# Tuning a minibinder against a TusA family sulfurtransferase

The binder covered a largely helical surface on a sulfurtransferase TusA family protein from Wenzhouxiangella. Exposed leucine and isoleucine side chains formed a hydrophobic strip there, bordered by charged residues and a short loop.

Target sequence: MKTPPGSPANTDPEFDRQLDVRGQDCPVPALQARRCLDAMTAGQVLEVLATDPLAELDLQILCERLGHELLAARERAGELAIRIRVSGSRRAGAG

Starting minibinder, 65 residues: SLFDLYKRKVKLIAKRNGEDDEEFIDDLFDFIVESAKGSEDAMFGILDFFASNPKEFIEYYEAAR

Computed backbone of the complex, before any changes:
């Protein structure tokens, strides 16, 4: 049988959890994202879907406060997809 | 920095509500910072209230100077 063409990999987004808060206004997106992140383990990725532009800024603030890593923010047709990698304090992170 | 992100949040909320004067926005941000008295929890709460009630907060600020 024919083999498929080379690697099927493209830059498909990968995440471990998705939170859909489209249509919700500040502060709801950041509050819900924090609860998700607190329940996740280090290295896992949360994708947040939002429509309020303040949500991206709130998530940036959250990541700075808690030490999580903001990996990407994409906008398409007024919708935001924001990816955050959980940074665990389980590993002693001497800076 | 977190401080810069807070300032961007104040600017975005103010502009969303018709305030485009950079000096006004800077003074509003300074008022918020001073009101928080160095408490990061207070800062977050004040910014959250501003985001949720922008016109009422600006009205309060203008009355308080």
């Amino acid at each position: 049988m024919k083999t498929p063409p080379g690697s099927p990999a493209n830059t498909d987004p990968e995440f471990d959890r998705q939170l859909d808060v489209r249509g919700q206004d500040c502060p709801v997106p950041a509050l819900q994202a924090r609860r998700c992140l607190d329940a996740m383990t280090a290295g896992q990725v949360l994708e947040v879907l939002a429509t309020d532009p303040l949500a991206e800024l709130d998530l940036q603030i959250l990541c700075e406060r808690l030490g999580h890593e903001l990996l990407a923010a994409r906008e398409r047709a007024g919708e935001l997809a924001i990816r955050i990698r959980v940074s665990g304090s389980r590993r002693a992170g001497a800076g | 920095s977190l401080f810069d992100l807070y300032k961007r949040k104040v600017k975005l909320i103010a502009k969303r509500n018709g305030e485009d004067d950079e000096e006004f926005i800077d003074d509003l941000f300074d008022f918020i910072v001073e009101s928080a008295k160095g408490s990061e929890d207070a800062m977050f709460g004040i910014l959250d209230f501003f985001a949720s009630n922008p016109k009422e907060f600006i009205e309060y600020y203008e009355a308080a100077r």

All structures and binding outcomes described here were predicted rather than measured.

The binder's first helix lay along target Leu54, Leu57 and Ile61, while its third helix reached target Arg65 and the loop residues Cys26 and Pro27. Each candidate was made from, and compared with, the best design so far, called the parent sequence. Only improvements were carried forward.

## The first helix and the hydrophobic strip

L5W replaced binder Leu5, which rested against target Leu57, Gln60 and Ile61. Relative to the parent sequence, it made the predicted interaction weaker. Tryptophan kept those neighbors and also reached target Glu64, so lost contacts did not explain the result. Its rigid ring may have fitted less comfortably.

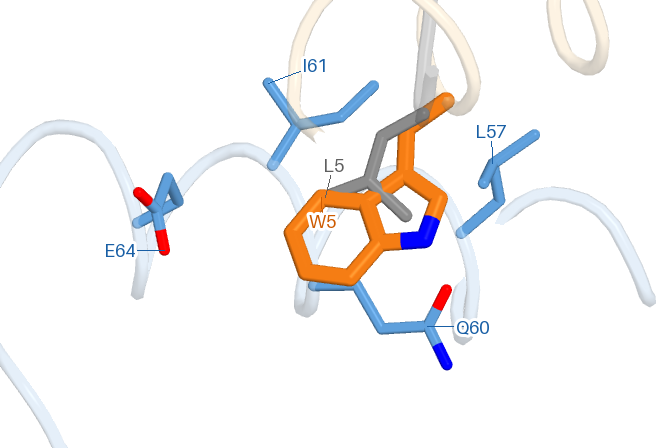
L5W beside target Leu57, Gln60, Ile61 and Glu64, with the old side chain in gray, the new one in orange and target residues in blue. Throughout, dashed lines are the polar contacts of just the one model drawn; the text follows the consensus of the predictions, so the two can differ.

I13L altered binder Ile13, which lay against target Leu54. Under this change the modelled interface became stronger, and it was kept. Leu13 touched the same partner, but moving the side chain's branch away from the backbone may have improved the fit or steadied the helix.

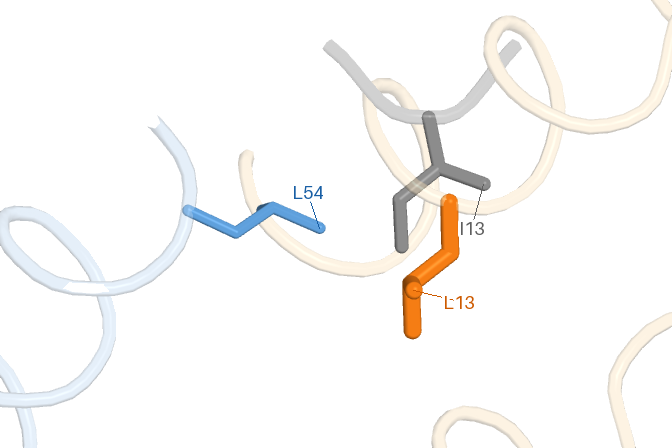
I13L next to target Leu54.

L12M exchanged binder Leu12, another neighbor of target Leu54. The model suggested higher affinity than before, and the change joined the parent sequence. Met12 retained Leu54 and added target Pro53, probably because its longer, flexible chain could cover more nonpolar surface.

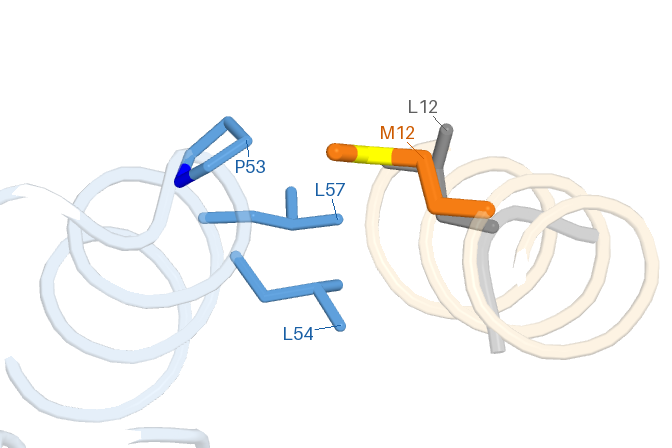
L12M with target Pro53, Leu54 and Leu57.

L13D put aspartate in place of binder Leu13, still against target Leu54. Predicted binding was far weaker than the parent's. The binder could no longer be placed reliably, plausibly because burying a charge against leucine costs it its surrounding water and offers nothing in return.

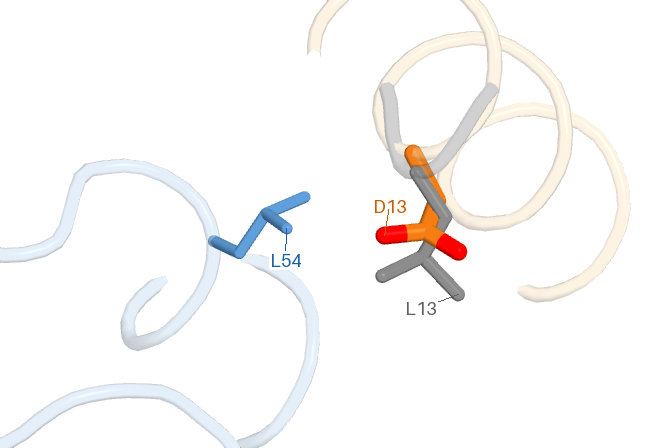
L13D beside target Leu54.

## The third helix, the target loop and target Arg65

A51Y enlarged binder Ala51, which only grazed target Cys26. The computed interface became much weaker. Tyrosine pressed against target Cys26 and Pro27, but elsewhere binder Tyr6 lost a hydrogen bond that it made to target Arg65 in the parent. Bulk at the loop may have shifted the binder.

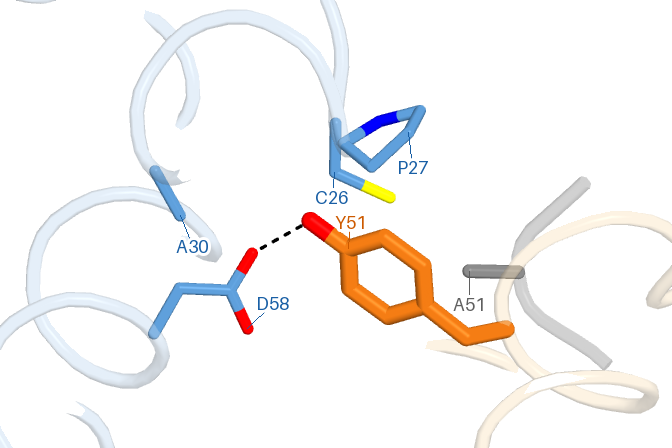
A51Y among target Cys26, Pro27, Ala30 and Asp58.

A51V placed valine at the same light contact between binder Ala51 and target Cys26. The model put affinity far lower than before. Valine also met Cys26 and Pro27, while binder Asp41 lost its salt bridge to target Arg65 and binder Phe44 lost touch with target Ile61. Even modest extra bulk here seemed to disturb distant contacts.

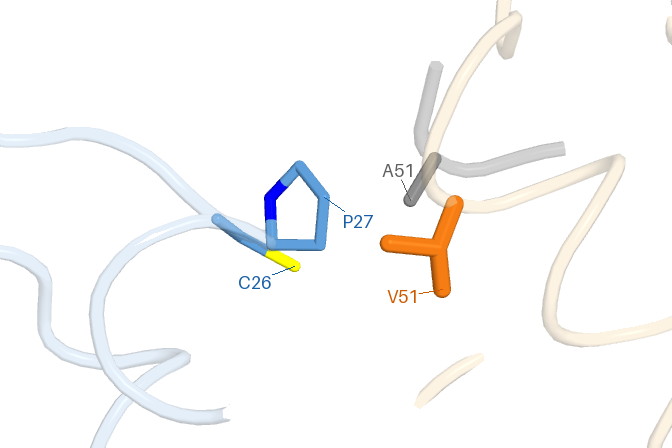
A51V with target Cys26 and Pro27.

F44Y added a hydroxyl to binder Phe44, whose ring sat against target Ile61 and Arg65. It made the predicted interaction stronger and was carried forward. Tyr44 had the same partners, leaving the gain unexplained, although a polar ring tip might suit this boundary between hydrophobic and charged surface.

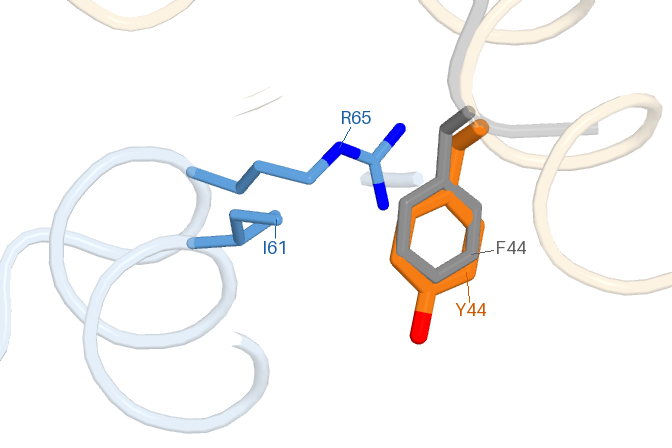
F44Y beside target Ile61 and Arg65.

D48Q removed the charge from binder Asp48, which brushed target Pro27. The modelled interface became neither clearly stronger nor weaker, so the parent stayed. Gln48 skimmed target Pro27 and Leu31, and binder Ala51 settled against Pro27, but these peripheral contacts apparently added little.

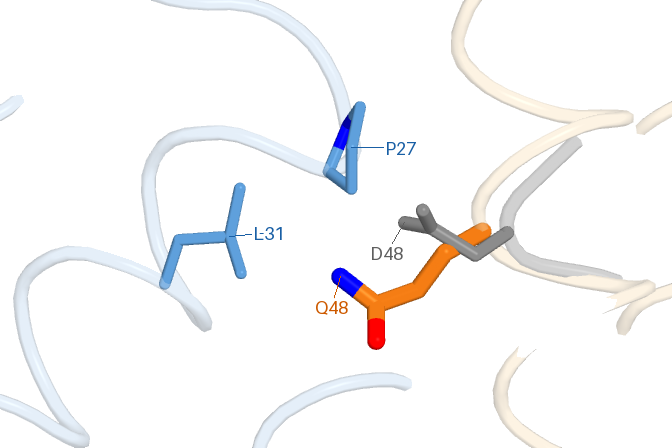
D48Q near target Pro27 and Leu31.

E40L replaced binder Glu40, which leaned on target Arg65 and formed a salt bridge with it. The model left affinity about where it was, and the change was not kept. Leu40 made no lasting target contact. The bridge seemed dispensable, perhaps because binder Asp41 also paired with Arg65.

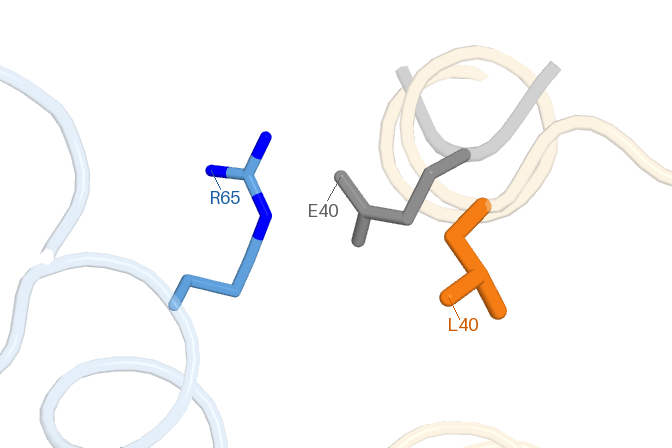
E40L and target Arg65.

S52T added a methyl group to binder Ser52, which made only glancing contact with target Pro27. Predicted binding roughly matched the parent's, and serine remained. Threonine touched Pro27 just as lightly, suggesting that the methyl found little to engage.

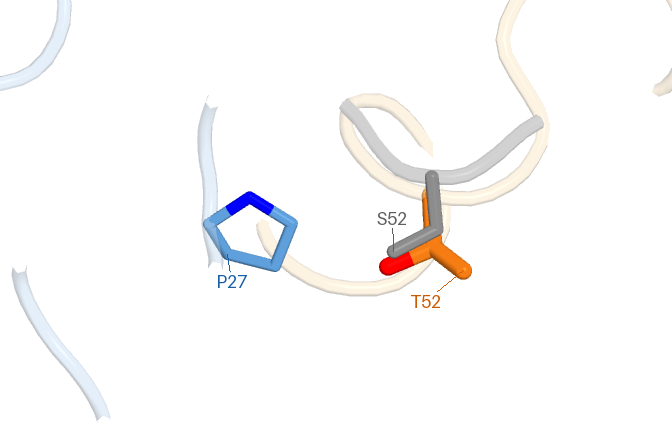
S52T near target Pro27.

## Across the binding face

Y6D/K9A/M12K/R16W altered the first helix. Binder Tyr6 had touched target Ile61 and hydrogen-bonded to Arg65, while binder Lys9 lay across target Leu57 and Ile61 and formed a salt bridge with Asp58. Binder Met12 had covered target Pro53 and Leu54, and binder Arg16 had rested on Leu54 while pairing with target Asp52. Under these changes the computed interface became far weaker. No dependable binding arrangement emerged. Removing salt bridges and hydrophobic cover together was the likely cause, though no single change could be blamed.

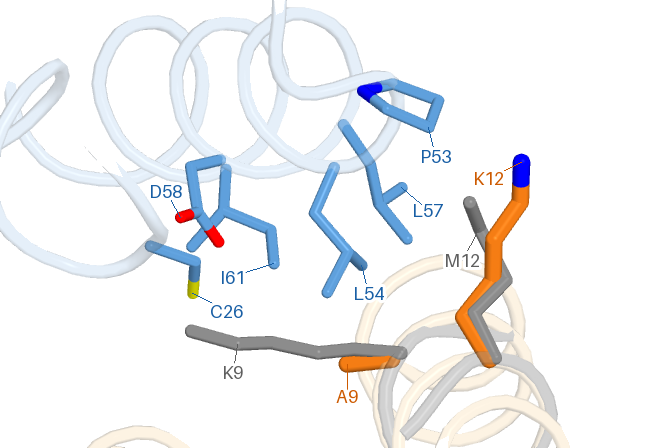
K9A and M12K laid onto the parent's pose, with target Pro53, Leu54, Leu57, Asp58 and Ile61.

R16G/E40V/A51I/S52E replaced binder Arg16 and Glu40, the salt-bridge partners of target Asp52 and Arg65, along with binder Ala51 and Ser52 at the edge of the target loop. The model suggested much lower affinity. It found no convincing placement for the binder. Lost charge pairing, a helix loosened by glycine and crowding at the loop could each have contributed.

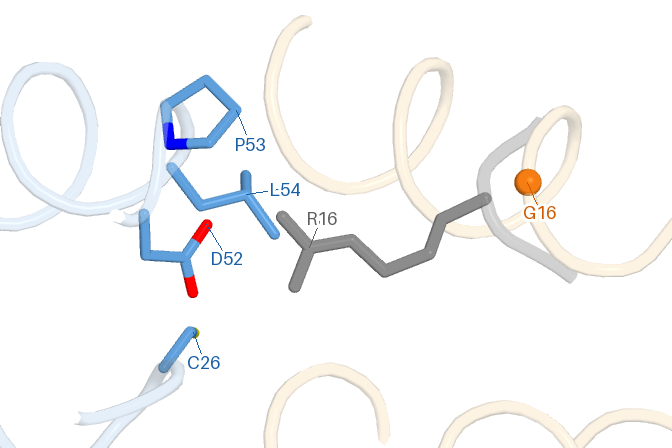
R16G laid onto the parent's pose, near target Cys26, Asp52, Pro53 and Leu54.

L5V shortened binder Leu5, which spanned target Leu57, Gln60 and Ile61. Relative to the parent sequence, it made the predicted interaction far weaker. Val5 no longer reached Gln60. Although binder Met12 gained contact with Leu57, binder Lys9 came away from Leu57 and Ile61, and binder Tyr6 lost its hydrogen bond to target Arg65. Taken with L5W, this suggested that position 5 needed reach without a bulky ring.

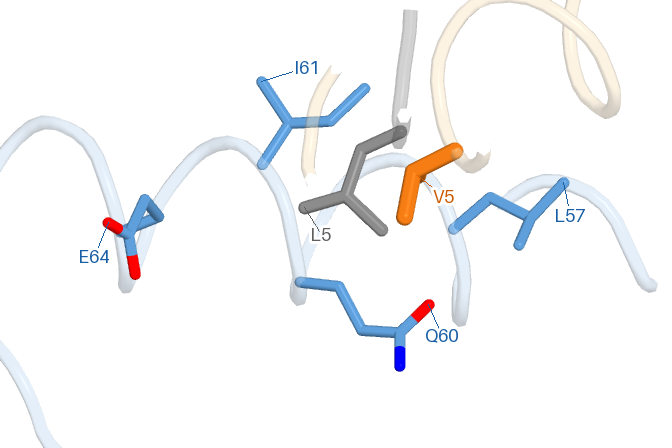
L5V with target Leu57, Gln60, Ile61 and Glu64.

L2Q/L5R/R8K/E40D involved both contacting helices. In the parent, binder Leu2 touched target Ile61 and Arg65, and binder Leu5 covered target Leu57, Gln60 and Ile61. Binder Arg8 lay on Leu57 and hydrogen-bonded to Gln60, while binder Glu40 paired with Arg65. The modelled interface became stronger, and all four changes were kept.

Gln2 hydrogen-bonded to the backbone of target Ile61 and sat against Ile61 and Glu64. Arg5 preserved leucine's contacts, presumably through its long hydrocarbon stem, and Lys8 stayed on Leu57. Asp40 kept the salt bridge to Arg65 and added a backbone hydrogen bond to it. Elsewhere, binder Ala51 closed on target Pro27, while binder Tyr6 lost its bond to Arg65. The new hydrogen bonds may have helped, but the gain could be credited only to the whole set.

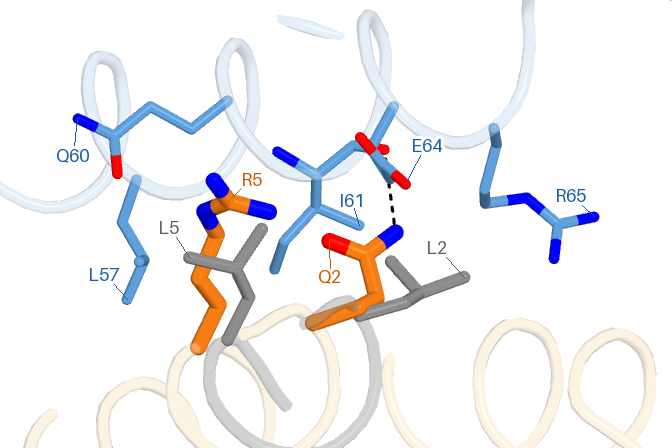
L5R and L2Q beside target Leu57, Gln60, Ile61, Glu64 and Arg65.

## The charged borders of the strip

R16I substituted isoleucine for binder Arg16, which paired with target Asp52 and rested on Leu54. The model left affinity far lower than before. The binder had no reliable position on the target. A short nonpolar chain could not replace the salt bridge, a likely explanation that also fitted the combinations containing Trp16 or Gly16.

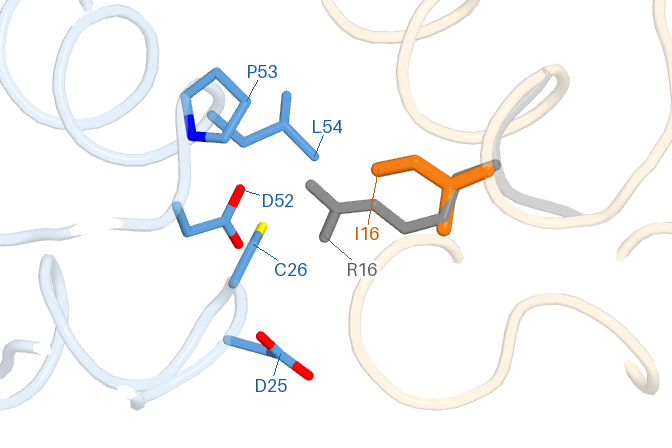
R16I laid onto the parent's pose, with target Asp25, Cys26, Asp52, Pro53 and Leu54.

D41Y replaced binder Asp41, a salt-bridge partner of target Arg65. It made the predicted interaction much weaker than the parent's. Tyr41 scarcely reached Arg65, and binder Asp40 lost its backbone hydrogen bond to that residue. Set against the neutral E40L result, this suggested that Asp41 was the more important acid, though tyrosine's bulk may also have interfered.

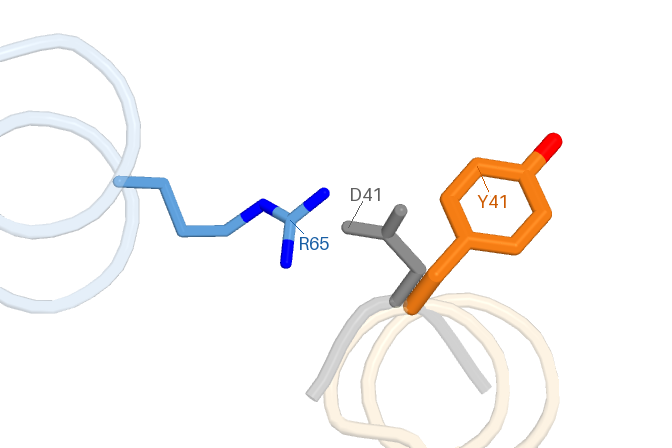
D41Y beside target Arg65.

K9G removed the side chain of binder Lys9, which crossed target Leu57 and Ile61 and paired with Asp58. The computed interface became far weaker. No trustworthy complex was obtained, probably because glycine supplied neither packing nor charge and also tends to destabilize helices.

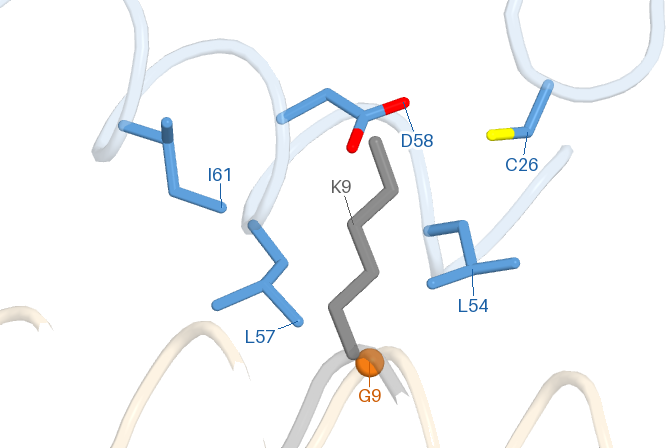
K9G laid onto the parent's pose, near target Leu54, Leu57, Asp58 and Ile61.

## The interface as a whole

The best design carried L2Q/L5R/R8K/L12M/I13L/E40D/F44Y. It was predicted to bind far better than the starting minibinder, and its interface was modelled with confidence.

Final sequence: SQFDRYKKKVKMLAKRNGEDDEEFIDDLFDFIVESAKGSDDAMYGILDFFASNPKEFIEYYEAAR

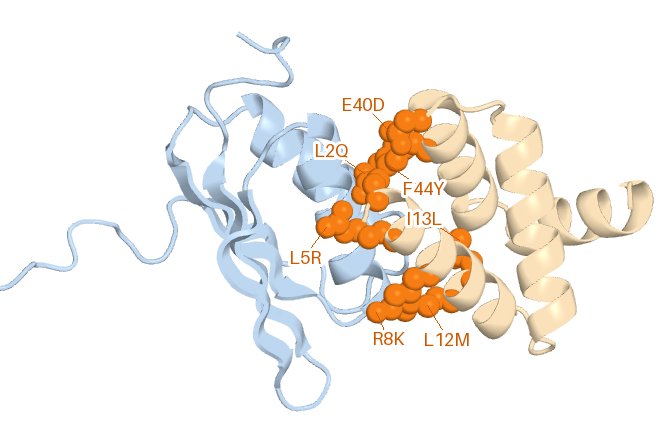
The final complex, with the target in pale blue, the binder in pale orange and side chains that differ from the start as orange spheres.

The predictions favored a first helix that covered the hydrophobic strip and paired with the acids beside it. Binder Met12 and Leu13 suited the area around target Leu54, while the long, positive side chains of binder Lys9 and Arg16 combined packing with salt bridges to target Asp58 and Asp52. Position 5 accommodated leucine, or arginine when accompanied by Gln2, Lys8 and Asp40.

On the third helix, the predictions favored an acid at position 41 facing target Arg65, tyrosine at 44 and a small alanine at 51, while positions 40, 48 and 52 tolerated the single changes tried. They disfavored a negative charge at 13, valine or tryptophan at 5, added bulk at 51, and loss of the charged side chains at 9, 16 or 41.